Student: The target is an HTH cro/C1-type domain-containing protein, with this sequence: MTPPDDEEPTGIHCRLDELLAERGMTLAHLSALVGVSVVNLSILKNDRARAIRYSTLVAVCRALDCEVGDLLVRAR

The starting nanobody, numbered sequentially rather than by an antibody scheme, is: QVQLQESGGGLVQAGGSLRLSCAASGNDIADSVMGWYRQAPGKEREFVAAINSIGITAYADSVKGRFTISRDNAKNTVYLQMNSLKPEDTAVYYCASPGTDYWGQGTQVTVSS

Backbone model:
């Protein structure tokens, strides 16, 4: 069994950059609204998250007024 | 469908204060993130402030410490208290939920030097 490889593609793309740009918000603004560190949000934004709590998904989607499927899509 | 109506703008001298209101009708906004945005002539619309359903706030760096966003869910209303106003705060101010494409007419704030 091999430990997770941080460099291996997850197969999921996070559209956080696009959603933030559309709303004129920064990662720091989202971090404040959601209560999740900028570091953890950056991991999500850069498609490096291997797991995400449902509570974090709900908080992020509420702050961005979007659905989970607007935020996370299958990578092409 | 939520309808949003901004009010409270006007002409004020630099250093002055204004309080903007955003009254919502249709649906209850208590569970929504609400925000204020502004657009000066010839510039892109920019984020000013937001407040989530439990009262946690975020502010643009340019207004932090001078502006305060708040909500009164009983009145289905969001407020922006603007203190220590500067000429660069001159803009039309809009209320919206992040992610909506609905922008009302806004309320004009003009800060004279």
């Amino acid at each position: 069994m091999t430990p997770p490889d941080d460099e291996e593609p997850t197969g999921i793309h996070c559209r956080l950059d696009e959603l933030l740009a559309e709303r004129g918000m920064t990662l720091a603004h989202l971090s404040a609204l959601v209560g999740v560190s900028v570091v953890n949000l950056s991991i999500l934004k850069n498609d490096r998250a291997r797991a995400i709590r449902y509570s974090t998904l709900v908080a992020v989607c509420r702050a961005l007024d979007c659905e989970v499927g607007d935020l996370l899509v299958r990578a092409r | 469908q939520v309808q949003l109506q901004e009010s409270g703008g006007g002409l004020v001298q630099a250093g002055g204060s204004l309080r903007l209101s955003c009254a919502a009708s249709g649906n209850d906004i208590a569970d929504s993130v609400m925000g204020w945005y502004r657009q000066a002539p010839g510039k892109e619309r920019e984020f000013v402030a937001a407040i989530n359903s439990i009262g946690i706030t975020a502010y643009a760096d340019s207004v932090k410490g001078r502006f305060t966003i708040s909500r009164d869910n009983a009145k289905n209303t969001v407020y922006l208290q603007m203190n220590s106003l500067k000429p660069e705060d001159t803009a039309v101010y809009y209320c919206a939920s992040p992610g909506t494409d609905y922008w009302g007419q806004g309320t004009q704030v003009t800060v004279s030097s």

Where do they meet?

Tutor: On target helices bearing Arg23, His29, Leu33 and Ala63, and loops bearing Met25 and Asp65. In the binder's CDR2, Ala50 and Ala58 rest against Leu33, Asn52 hydrogen-bonds to Leu33's backbone, and Tyr59's backbone bonds to His29. Framework Phe47 meets Met25 and His29, CDR1's Val33 meets Ala63, and CDR3's Pro98 meets Arg23 and Met25. All structures and changes in binding here are computed, not measured.

Student: Taking that as the working design, is Pro98Leu in CDR3 favourable?

Tutor: It is predicted to be neutral. Leucine keeps proline's contact with the target's Met25 but gives up Arg23. One nonpolar side chain seems to serve as well as the other, so the working design stays.

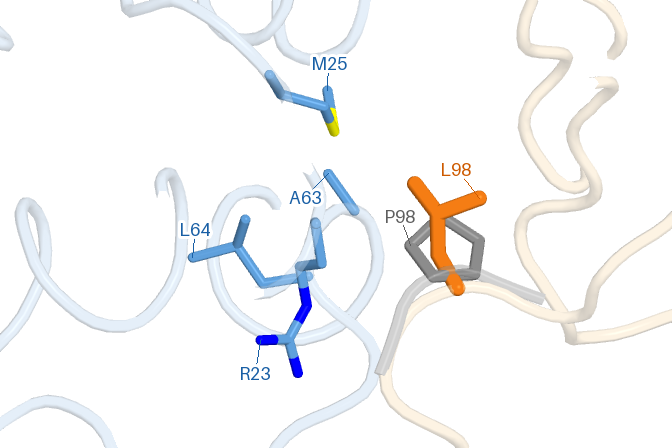
Pro98Leu near Arg23 and Met25, with the old side chain gray, the new one orange and target residues blue. These views use one predicted model apiece and draw its polar contacts as dashes; only those that persist from model to model count as bonds in the text.

Student: Does Thr57Leu + Pro98Lys improve binding?

Tutor: No, predicted binding declines. Thr57 in CDR2 only grazes the target's Ala32 and Leu33, and the variant has no reliable pose to inspect. Lysine's positive charge may sit poorly beside the target's Arg23, but either replacement could be responsible.

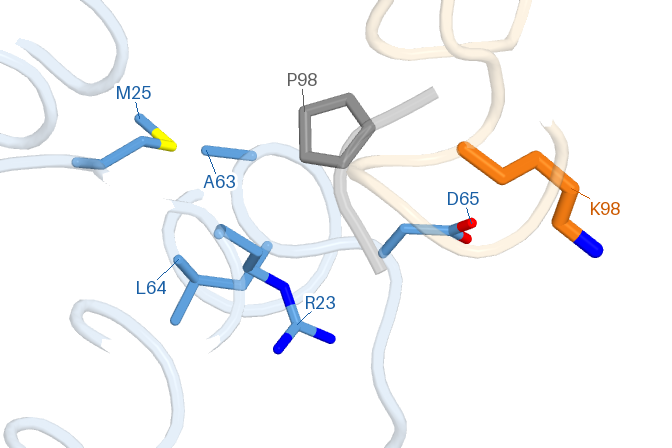
Pro98Lys laid onto the earlier pose, near target Arg23, Met25 and Asp65.

Student: How does Ala50Arg in CDR2 compare with the working design?

Tutor: It is expected to bind more weakly. Alanine's methyl group lies against the target's Leu33, and with arginine the placement becomes uncertain. A long, charged side chain probably cannot fit that close, nonpolar contact.

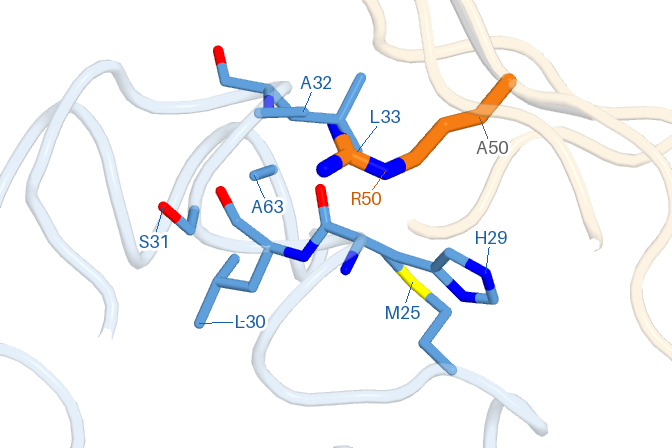
Ala50Arg laid onto the earlier pose, near target Met25, His29 and Leu33.

Student: True or false: Ser97Gly + Pro98Met, both in CDR3, would outperform the working design.

Tutor: False, they are predicted to tie. Glycine loses serine's faint touch on the target's Asp65, and methionine, like leucine, meets Met25 but not Arg23. The binder's framework Tyr37 gains a hydrogen bond to Arg23's backbone, without net benefit.

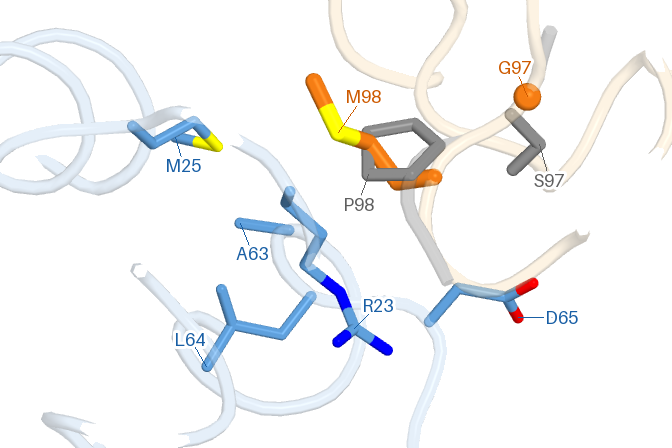
Ser97Gly + Pro98Met near target Arg23, Met25 and Asp65.

Student: Is Gly99Phe + Thr100Pro, further along CDR3, favourable?

Tutor: No, it is predicted to be unfavourable. Gly99 lies lightly against the target's Arg23, Leu64 and Asp65, and Thr100 brushes Asp65. No convincing complex emerges for the variant. The ring might crowd the target, or proline might distort the loop; this trial cannot separate them.

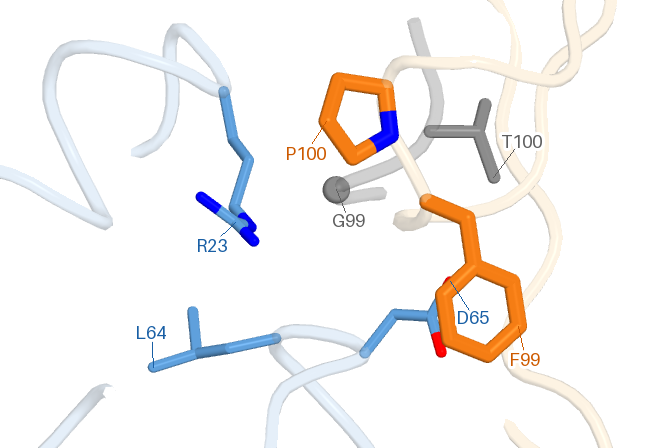
Gly99Phe + Thr100Pro laid onto the earlier pose, near target Arg23, Leu64 and Asp65.

Student: Does Gly99Ser alone improve binding?

Tutor: No, computed binding declines, again without a dependable pose. Since even serine is costly, the loop may need glycine's lack of a side chain, or a backbone shape that other residues adopt poorly.

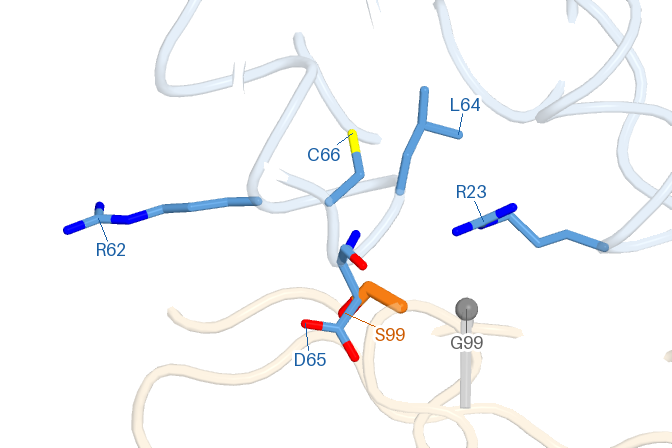
Gly99Ser laid onto the earlier pose, near target Arg23, Leu64 and Asp65.

Student: How does Asn52Asp in CDR2 compare?

Tutor: It is predicted to bind more weakly, and its placement is unresolved. Asparagine hydrogen-bonds to the backbone of the target's Leu33. Aspartate is similar in shape, but its side chain cannot donate a hydrogen bond, and a negative charge may be unwelcome beside a backbone carbonyl.

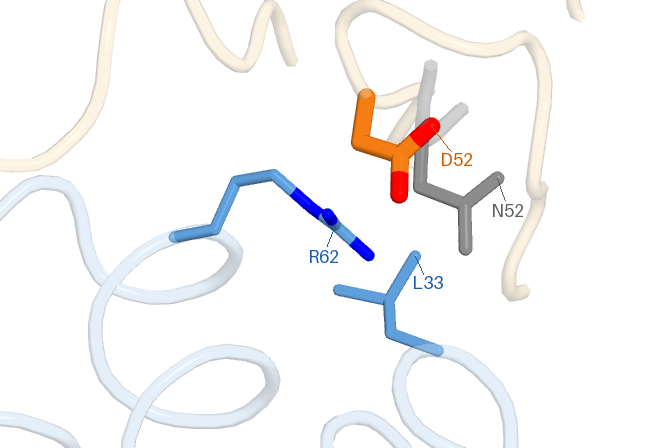
Asn52Asp near target Leu33 and Arg62.

Student: True or false: Thr100Leu in CDR3 would outperform the working design.

Tutor: True, it is predicted to, and it becomes the working design. Leucine only skims the target's Asp65, as threonine does, while the binder's Tyr37 gains a hydrogen bond to Arg23's backbone. That bond also appears in the tie with Ser97Gly + Pro98Met, so the contacts don't fully explain the gain.

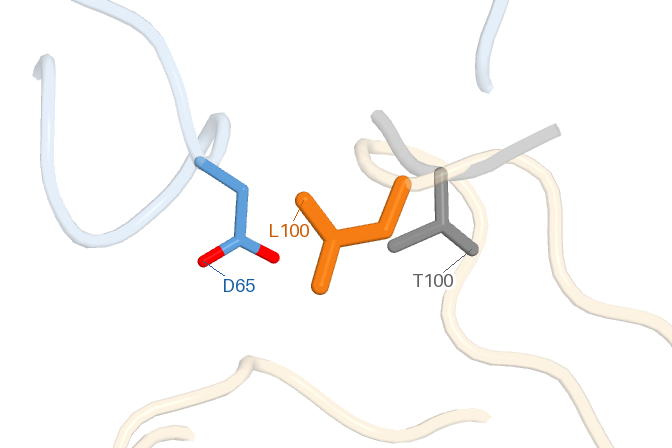
Thr100Leu beside target Asp65.

Student: Is Ile56Asn in CDR2 favourable?

Tutor: Yes, the prediction is favourable, and it is carried forward. Isoleucine only leans on the target's Leu33. Asparagine keeps that contact and adds a hydrogen bond to Leu33's backbone. The amide probably helps by engaging a polar group that a hydrocarbon side chain cannot.

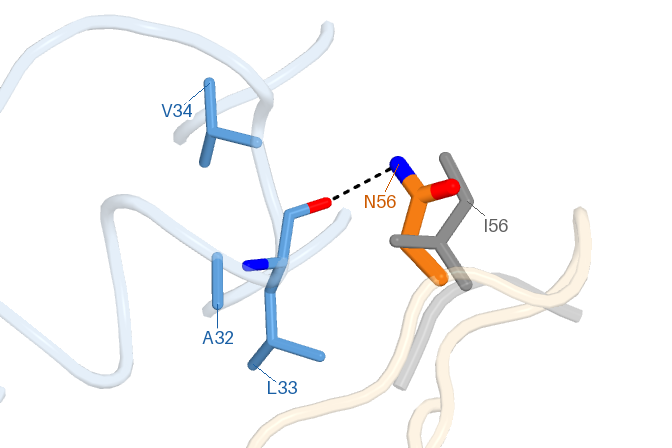
Ile56Asn near target Ala32, Leu33 and Val34.

Student: Does Gly99Trp improve on this working design?

Tutor: No, predicted binding declines sharply. Glycine's light contacts with the target's Arg23, Leu64 and Asp65 give way to no trustworthy pose. Together with serine and phenylalanine, this suggests that the position has little tolerance for any side chain.

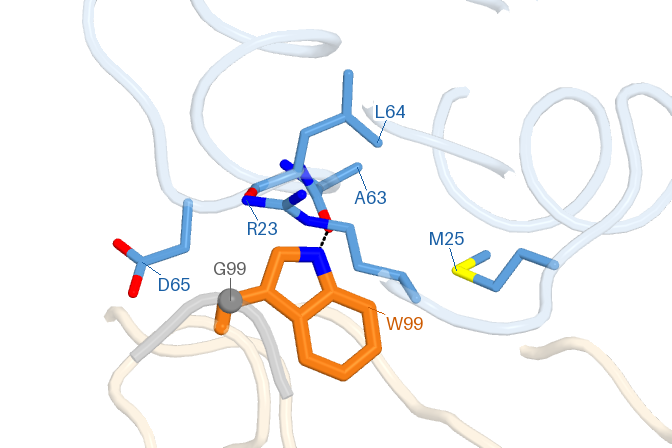
Gly99Trp near target Arg23, Leu64 and Asp65.

Student: How does Ser32Tyr + Ile54Asp, in CDR1 and CDR2, compare?

Tutor: It is predicted to bind more tightly, and both replacements join the working design. Tyrosine lies against the target's Asp65, which serine scarcely reaches. Ile54 has no lasting contact, whereas aspartate forms a salt bridge with the target's Arg62, and the binder's Ser53 gains a hydrogen bond to that arginine. Longer reach and complementary charge are both plausible reasons, and neither is isolated.

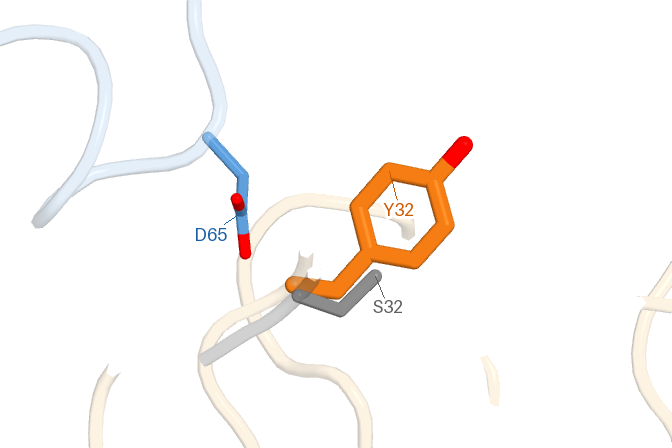
Ser32Tyr beside target Asp65.

Student: True or false: Asp101Lys in CDR3 would outperform the working design.

Tutor: False, it is expected to underperform. Neither residue makes a stable contact with the target, so the contacts offer no explanation. Reversing the charge might disturb the binder's own loop.

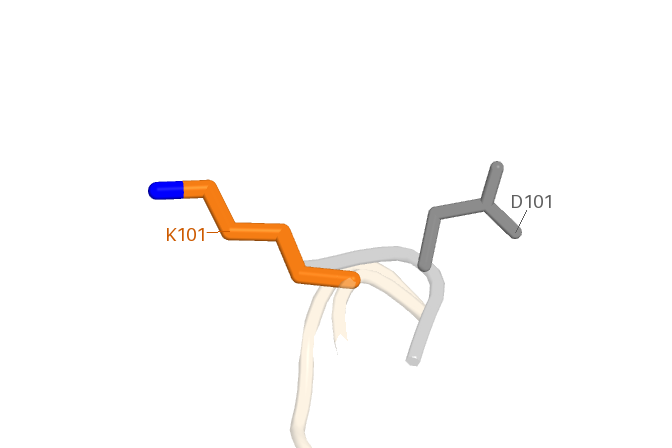
Asp101Lys, with no target residue close enough to be drawn.

Student: Is Ala58Gly in CDR2 favourable?

Tutor: No, it is predicted to be strongly unfavourable. Alanine nestles against the target's His29 and Leu33, and with glycine no pose is well defined. Removing the methyl group may leave a gap and loosen the strand whose next residue, Tyr59, bonds to His29.

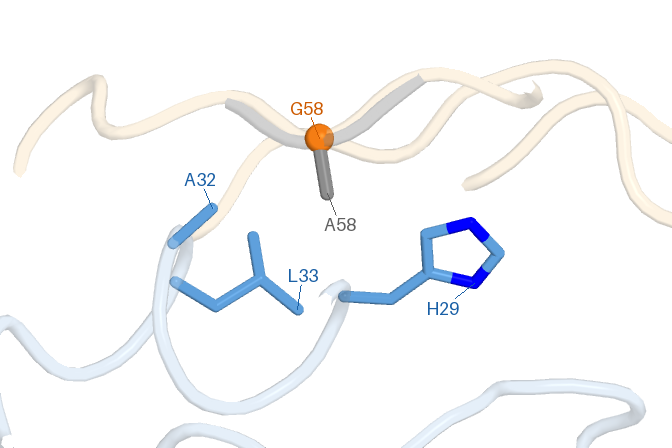
Ala58Gly laid onto the earlier pose, near target His29, Ala32 and Leu33.

Student: Does Pro98Leu + Asp101Lys improve binding?

Tutor: No, predicted binding is on a par, so the working design stays. Proline now touches only the target's Arg23. Leucine reaches Met25 and hydrogen-bonds to Arg23 through its backbone, which, unlike proline's, has an NH to offer. The binder's Phe47 picks up Gly24 and its Leu100 picks up Arg23, while Lys101 still holds no contact.

Meanwhile, the binder's Tyr32 loses its contact with Asp65, Val33 its backbone bond to Asp65, and Asp54 its salt bridge. Since Asp101Lys alone is worse, leucine appears to compensate for it.

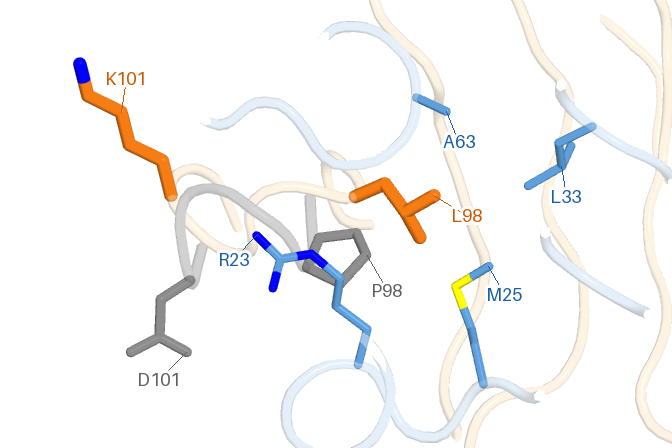
Pro98Leu + Asp101Lys near target Arg23 and Met25.

Student: How does Val33Ala + Pro98Leu compare?

Tutor: It is expected to bind more tightly, and it becomes the working design. Leu98 again bonds to the target's Arg23 and meets Met25. In CDR1, alanine keeps valine's contact with Ala63 but loses both the packing and the backbone bond to Asp65. The binder's Phe47, Asn52 and Leu100 gain contacts with Gly24, Ala63 and Glu22 respectively, although the Asp54 salt bridge disappears.

The smaller side chain may let the surfaces settle together differently. Neither replacement is tried alone on this background, so the credit belongs to the pair.

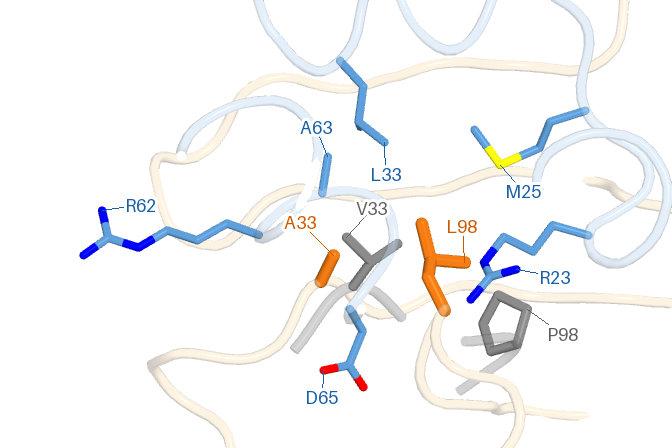
Val33Ala + Pro98Leu near target Arg23, Met25, Ala63 and Asp65.

Student: True or false: Asn52Thr + Ser53Arg, both in CDR2, would outperform the working design.

Tutor: False, the prediction is a tie, and neither is kept. Threonine still touches the target's Leu33 but loses the backbone hydrogen bond and the Ala63 contact. Ser53 by now has no steady partner, whereas arginine lies against the target's Arg62, bringing like charges close. Added packing may offset those costs. The tie also suggests that Asp52's trouble lies more in its charge than in a lost bond.

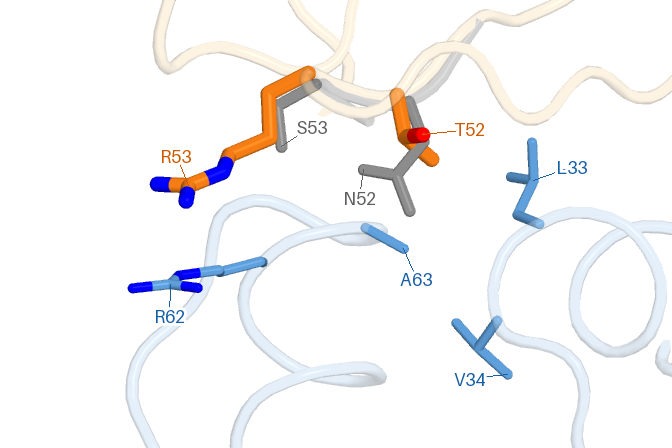
Asn52Thr + Ser53Arg near target Leu33, Arg62 and Ala63.

Student: Which design is best overall?

Tutor: The one carrying Ser32Tyr + Val33Ala + Ile54Asp + Ile56Asn + Pro98Leu + Thr100Leu. It is predicted to bind far better than the start, with a confidently modelled interface. Its sequence is: QVQLQESGGGLVQAGGSLRLSCAASGNDIADYAMGWYRQAPGKEREFVAAINSDGNTAYADSVKGRFTISRDNAKNTVYLQMNSLKPEDTAVYYCASLGLDYWGQGTQVTVSS

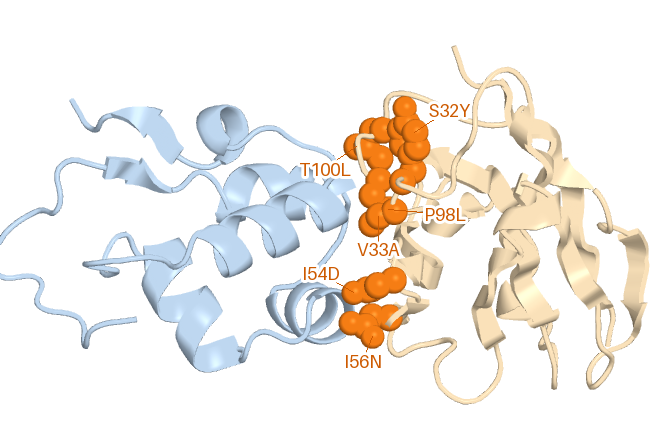
The whole final complex, with the target pale blue, the binder pale orange and side chains that differ from the start as orange spheres.

Student: What does this target want from a binder?

Tutor: Around the target's His29 and Leu33, the predictions favor alanines at binder positions 50 and 58, neutral amides at 52 and 56 that bond to Leu33's backbone, and Tyr59's backbone bond to His29. From the target's Glu22 to Met25, they favor the binder's aromatic Tyr37 and Phe47 with nonpolar Leu98 and Leu100. The binder's Tyr32 and small Ala33 cover Asp65 and Ala63, though each arrives with another replacement. Asp54 stays, but its salt bridge appears dispensable.

The predictions argue against any side chain at binder position 99, arginine at 50, aspartate at 52 and glycine at 58. They also disfavor lysine at 101, even though the retained Asp101 ends up near the like charge of the target's Asp65.